The binder covered a stretch of β-sheet and its flanking loops on the target, a bacterial PqqD family protein. This surface offered an open strand edge, tyrosines and aliphatic side chains, bordered by an arginine and several acidic residues.

Target sequence: MNRLESFFTKSEKIAWRLVEEDSVLLNLDTGYYYTLNEVGRFLWESLDGKKKLSAIHKEILDHYDVDPDTAKSDVLELIDNLLKEGLVEIHESPEEGLSSPAAP

Starting design, an 85-residue minibinder: MKKKIFKKEDLVLEAYEVDKDIYDIIVKDKKGNILFEDRLYYKRYNEQIVGRFEGFPFNFINISEENKEIIYDLIALFIISIVRQ

Here is the predicted structure of the unmutated complex.
Amino acid sequence: MNRLESFFTKSEKIAWRLVEEDSVLLNLDTGYYYTLNEVGRFLWESLDGKKKLSAIHKEILDHYDVDPDTAKSDVLELIDNLLKEGLVEIHESPEEGLSSPAAP
Amino acid sequence: MKKKIFKKEDLVLEAYEVDKDIYDIIVKDKKGNILFEDRLYYKRYNEQIVGRFEGFPFNFINISEENKEIIYDLIALFIISIVRQ
């Protein structure tokens, strides 16, 4: 699984808010909502299509006093859940490299 | 029986627990006009919550874009209060 080397963007159909240390994600296509704790909020805020997930993991380790392997597992689990719920999109290259060199 | 009240700018969100894990919410302006109301269902998941609104898609009543954003802020305050209870 290549997720650590992939790039992620937030879905366009999300209304999201920050409340103190947490965040609330509201899917405007489905009406479902989800909450994230402080570290999950940091991950969510870091999704810009320009950084690899591995780079975001490193930033988490720099910002929070957490066990590196536990944080890695948690990041991967969270991103998988966000993908499953349609809250994020996965890309093979950074946002500026999204043009297709193999156009028909 | 729990009642929660959240205020931001001129708007007030009132939330009433009507059954286990079910709240009715109402947002009113200063004059008492109802701008938004819905029923919220949730369940806990490892100290966080997942839920949905019964009346989705949202039915905002005569709403400016500014007030819509305030309503989203109030909803988020309310949802996080459930996380902490």

At the outset, binder positions 48 to 53 formed a strand along target residues G31 to N37. A binder helix laid A76, L77, I79 and I80 over the target's V19 and V24, with salt bridges to target R17 at one end and E20 and D22 at the other. Every structure here, and every gain, loss or lack of change, was estimated by computation rather than measured.

## Round 1

Mutating L to Q at position 40 and Y to K at position 42 made the starting design less likely to bind, by the model. Q40 kept leucine's contact with target Y33 and added a hydrogen bond, while position 42 stayed peripheral. However, binder Y41 and Q48 lost hydrogen bonds to target Y33 and T35, respectively, perhaps outweighing the gain.

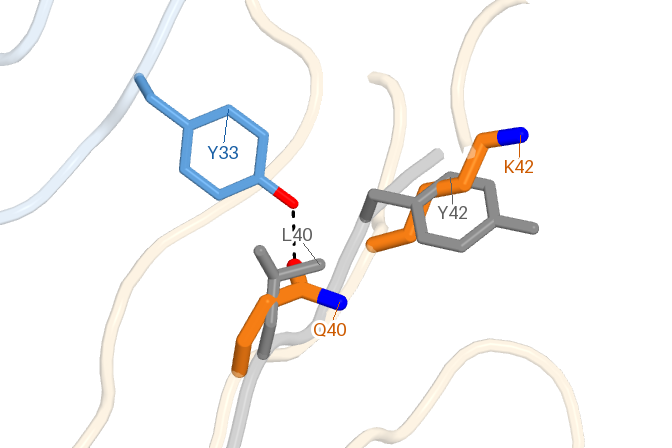
L to Q at position 40 and Y to K at position 42 beside target Y33, with old side chains gray, new ones orange and target residues blue. The close-ups each come from a single predicted structure, whose polar contacts are dashed; only those that persist from model to model count as bonds in the text.

## Round 2

G to Y at position 51, with F to M at position 53, lowered the predicted chance of binding. Y51 preserved the backbone pairing with target Y33, but M53 lacked phenylalanine's contact with target L26 and its backbone bond to G31. Binder L40 and Y41 also disengaged from target Y33. The starting design remained the current lead.

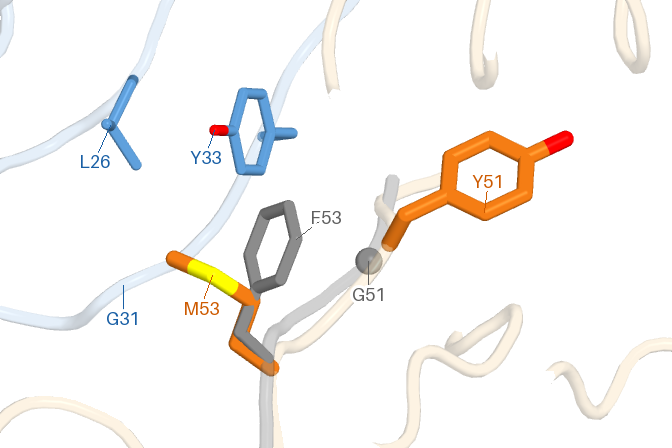
G to Y at position 51 and F to M at position 53, with target L26, G31 and Y33.

## Round 3

With E to G at position 47 and V to H at position 50, the design was modelled as more likely to bind and became the current lead. Loop position 47 made no lasting contact either way, and H50 rested against target Y34 as valine had. Binder Q48 gained a hydrogen bond to target D22, possibly helped by a more flexible neighbor, though neither mutation was tested alone.

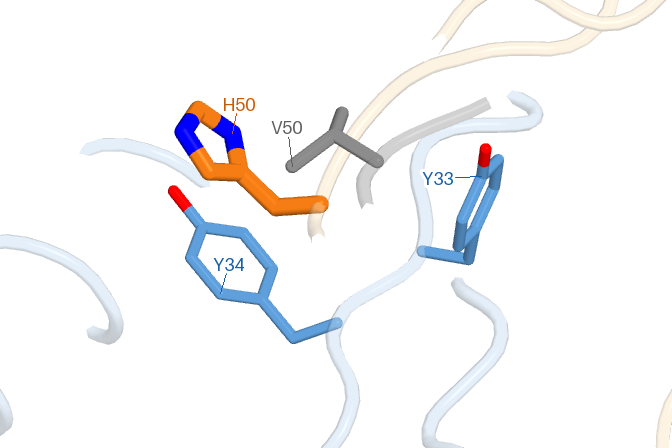
V to H at position 50, near target Y33 and Y34.

## Round 4

Q to K at position 48 and D to S at position 73 left binding far less likely in the model. Binder Q48 had hydrogen-bonded to target D22, T35 and the L36 backbone, and binder D73 had formed a salt bridge with target R17. The variant could not be placed reliably, so the loss of those bonds was only a plausible explanation.

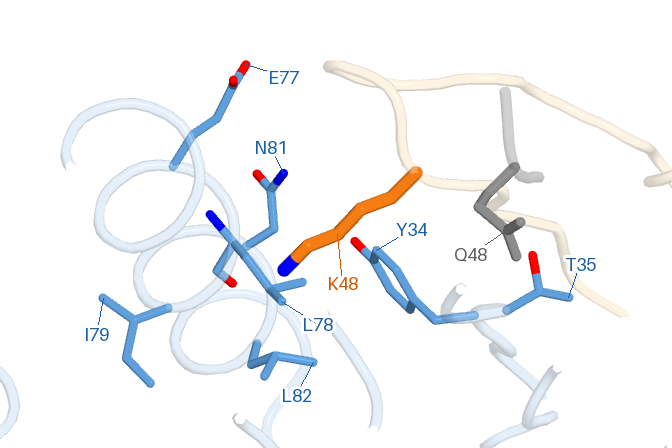
Q to K at position 48, overlaid on the earlier design's pose, near target Y34, T35, E77 and L78.

## Round 5

The model rated I to Y at position 49, plus R to K at position 84, much less likely to bind. Y49 lost contact with target Y33 and one hydrogen bond to T35, and neighboring Q48 let go of target D22 and T35, suggesting that the large ring disturbed the strand. K84 kept both salt bridges but lost arginine's bond to the target's V19 backbone.

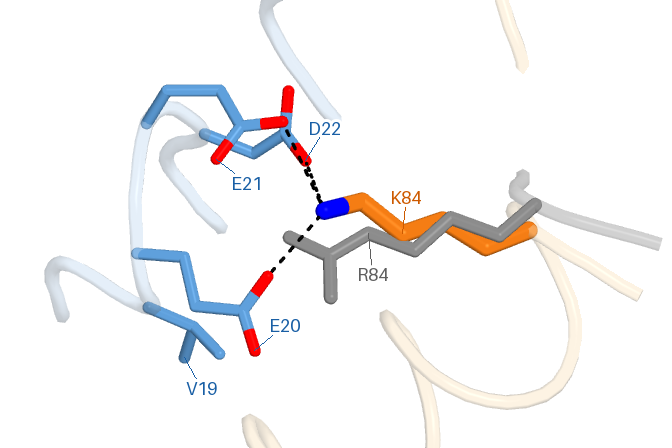
R to K at position 84, with target V19, E20, E21 and D22.

## Round 6

After Q to Y at position 48 and I to V at position 49, the computed likelihood of binding fell sharply. Y48 touched target L36 and L78 but made none of glutamine's hydrogen bonds. V49 gave up contact with target Y33 while keeping its backbone bonds to T35.

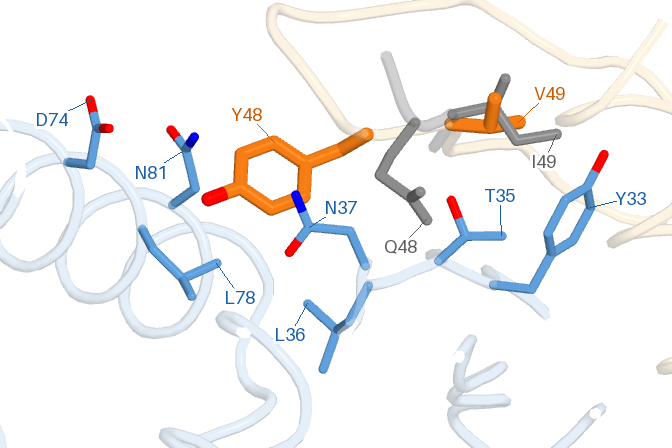
Q to Y at position 48 and I to V at position 49, among target Y33, T35, L36 and L78.

## Round 7

I to V at position 49, now with P to K at position 57, made binding more likely by the model, and both mutations joined the current lead. V49 leaned on target T35 instead of Y33, while K57 had no consistent partner. Binder Q48 lost its bond to target D22, which was evidently dispensable. The contacts did not clearly explain the gain, but the result pointed to Y48 as the liability in round 6.

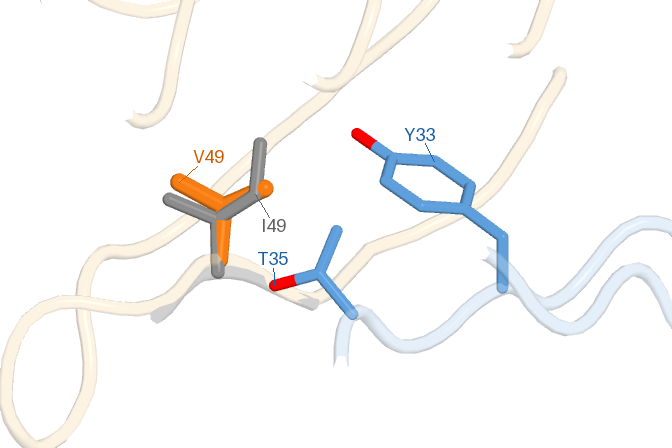
I to V at position 49, with target Y33 and T35.

## Round 8

Changing D to A at position 73 and A to L at position 76 greatly reduced the predicted chance of binding. A73 could not maintain the salt bridge to target R17. L76 kept alanine's contacts and reached target W16, but its bulk may have shifted the binder, whose Y45 lost its hold on target E77.

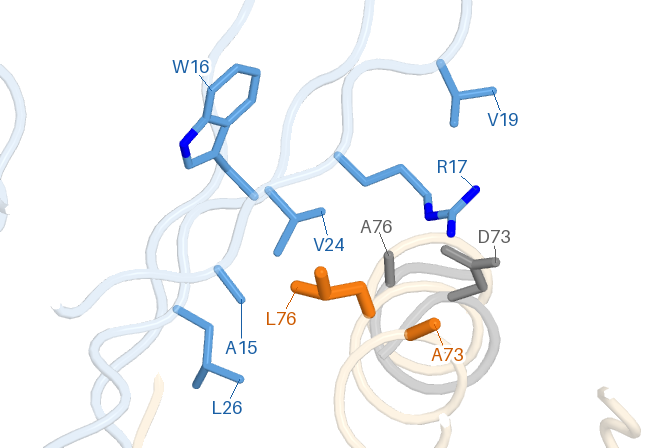
D to A at position 73 and A to L at position 76, facing target W16, R17 and V24.

## Round 9

R to E at position 52 and E to A at position 69 left the modelled likelihood of binding about the same, and neither was kept. E52 lay against target Y32 despite the reversed charge. A69 gave up a salt bridge to target R17, perhaps tolerably because binder D73 still supplied one.

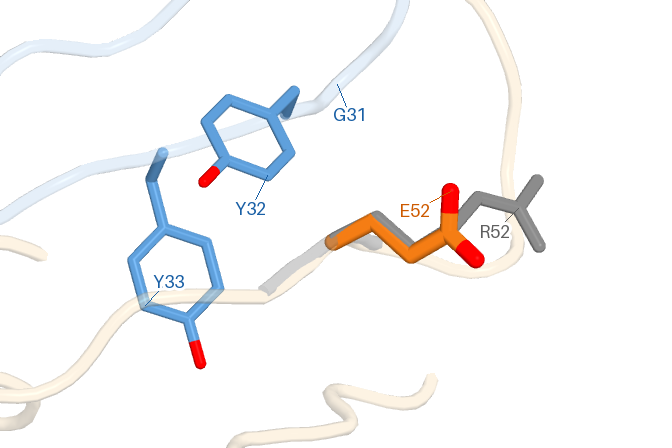
R to E at position 52, alongside target G31, Y32 and Y33.

## Round 10

A variant with Q to N at position 48 and H to G at position 50 was predicted to be less likely to bind. The shorter N48 still hydrogen-bonded to target T35 but no longer reached L36 or N37. G50, lacking a side chain, only grazed target Y34 and may also have loosened the strand.

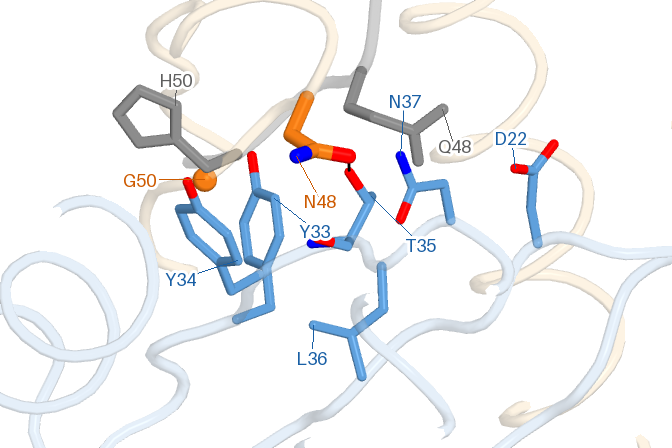
Q to N at position 48 and H to G at position 50, with target Y34, T35, L36 and N37.

## Round 11

Reverting H to V at position 50 while changing F to Q at position 53 made binding far less likely, by the model. V50 contacted target Y32 and Y34. The polar Q53 lost phenylalanine's packing against target L26 and Y33 and its backbone bond to G31. Together with round 2, this suggested that the patch suited an aromatic ring.

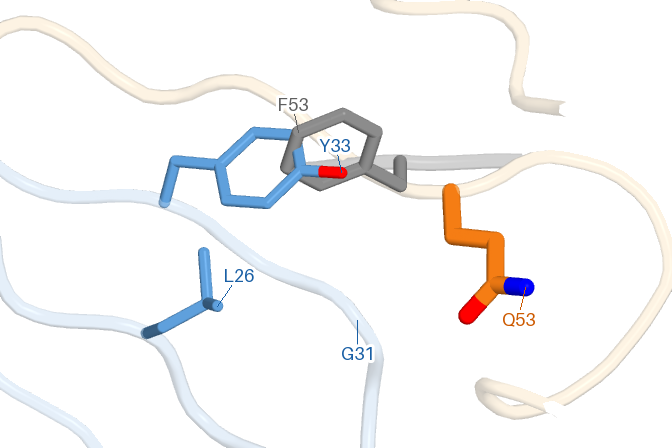
F to Q at position 53, near target L26, G31 and Y33.

## Round 12

With R to V at position 52 and L to Y at position 77, the model found binding about as likely as before, so the current lead stood. V52 retained contact with target Y32 and added G31, while Y77 covered target V19 as leucine had. Binder Y45 traded target E77 for the T35 backbone.

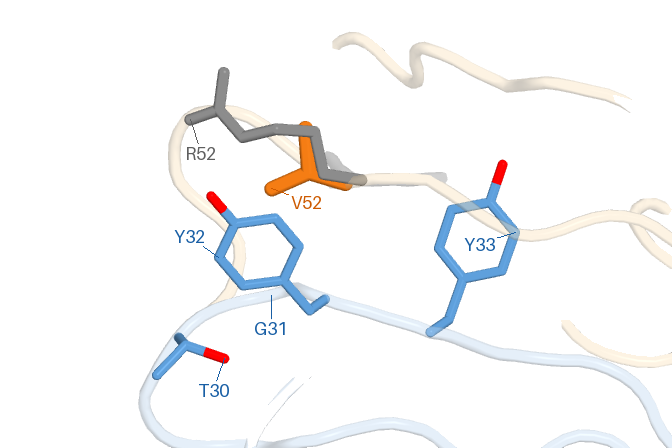
R to V at position 52, beside target T30, G31, Y32 and Y33.

## Round 13

Y to A at position 72 and V to I at position 83 decreased the computed chance of binding. Y72 had spanned target A15, R17 and L28, whereas alanine scarcely reached R17. I83 preserved the contact with target T35, so the missing ring seemed the likelier cause.

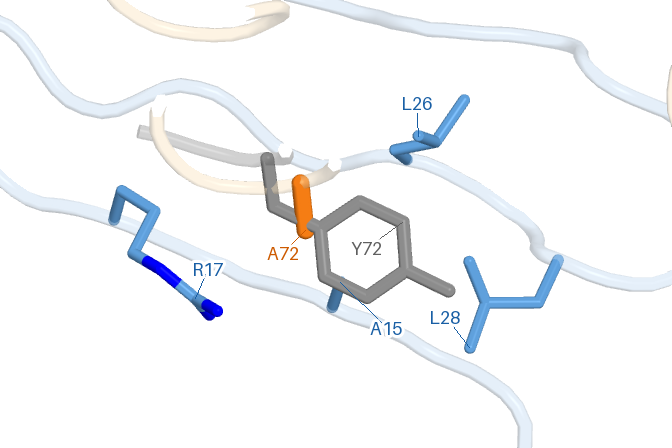
Y to A at position 72, with target A15, R17, L26 and L28.

## Round 14

Q to K at position 48, this time with I to L at position 75, was modelled as much less likely to bind. K48 merely brushed target Y34 and T35, losing glutamine's hydrogen bonds to T35 and the L36 backbone. Position 75 had no stable contact before or after, which cast suspicion on the lysine.

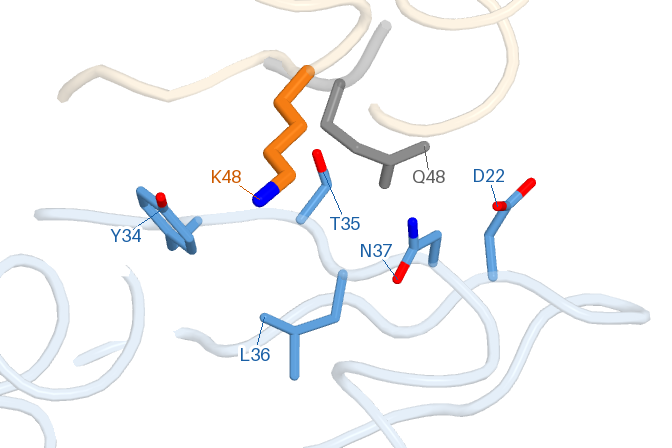
Q to K at position 48, near target Y34, T35, L36 and N37.

## Round 15

Following R to W at position 52 and I to M at position 79, the predicted likelihood of binding dropped steeply. W52 still met target Y32, while M79 kept target Y33 but lost V24. Binder Y41 also lost its backbone bond to target Y33. Either poorer helix packing or the bulky tryptophan could have been responsible.

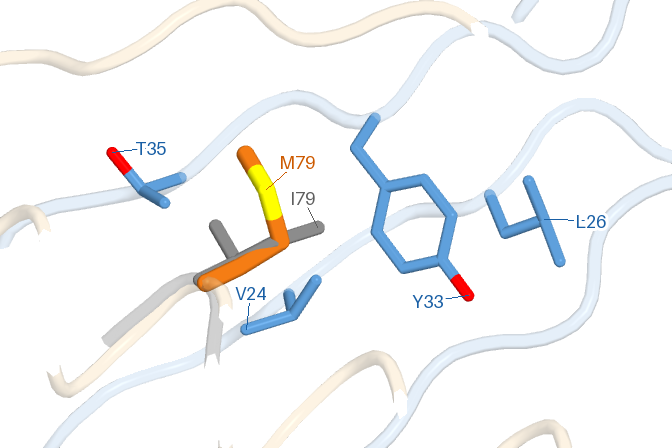
I to M at position 79, among target V24, L26, Y33 and T35.

## Round 16

N to K at position 46 and F to K at position 58 gave a design more likely to bind, by the model, and it became the current lead. N46 had hardly reached target E77, but K46 formed salt bridges with both D74 and E77 on a target helix. Position 58 had no persistent contact on either side of this change. Binder H50 also engaged target Y32, and binder R52 paired with target E85. Better charge matching plausibly helped, although the mutations were not separated.

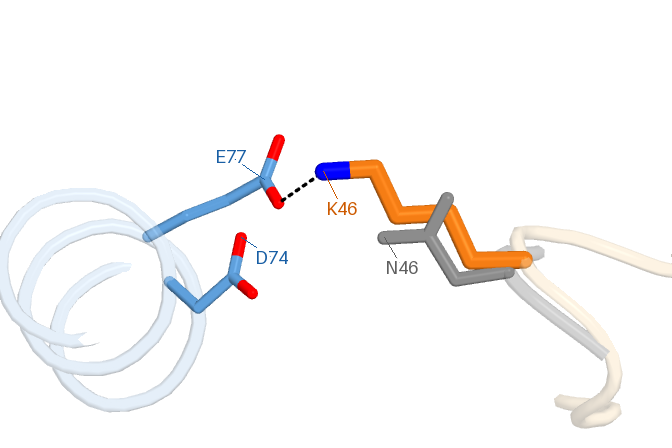
N to K at position 46, facing target D74 and E77.

## The final design

The round 16 design was the best overall, and was predicted to be far more likely to bind than the start. It carried K46, G47, V49, H50, K57 and K58, with K57 now forming a salt bridge to target D29.

Final sequence: MKKKIFKKEDLVLEAYEVDKDIYDIIVKDKKGNILFEDRLYYKRYKGQVHGRFEGFKKNFINISEENKEIIYDLIALFIISIVRQ

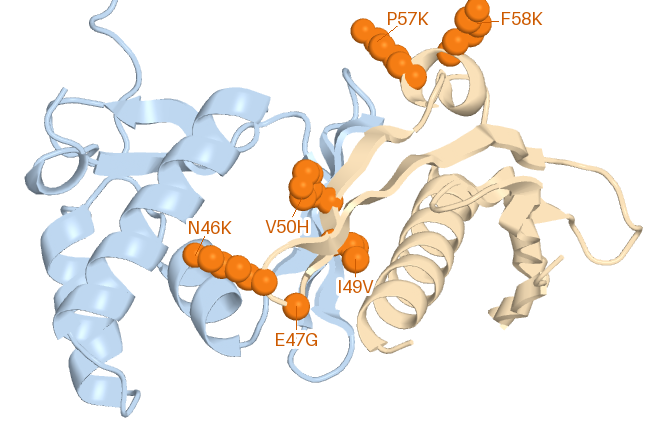
The final complex, with the target pale blue, the binder pale orange and side chains that differ from the start as orange spheres.

## What the predictions favored

Because mutations came in pairs, preferences at single positions remained inferences. The predictions favored a binder strand paired with the target's G31 to T35 edge. Its main side chains were Q48, long enough to hydrogen-bond with target T35 and the L36 backbone, a compact β-branched residue at 49, and F53 against target L26 and Y33.

On the binder helix, they favored an aromatic Y72, an acidic D73 opposite target R17, and a small A76 and branched I79 over target V24. Binder I80 also covered that patch but was never varied. Around the rim, positive side chains suited the target's acids: K46 for D74 and E77, K57 for D29, and R84 for E20 and D22.

Binder positions 69 and 77 tolerated the substitutions tried, and 52 accepted glutamate or valine. The changes to avoid, by the model, were replacing Q48 or F53, removing the Y72 ring or the D73 charge, adding bulk at 49 or 76, and combining tryptophan at 52 with methionine at 79.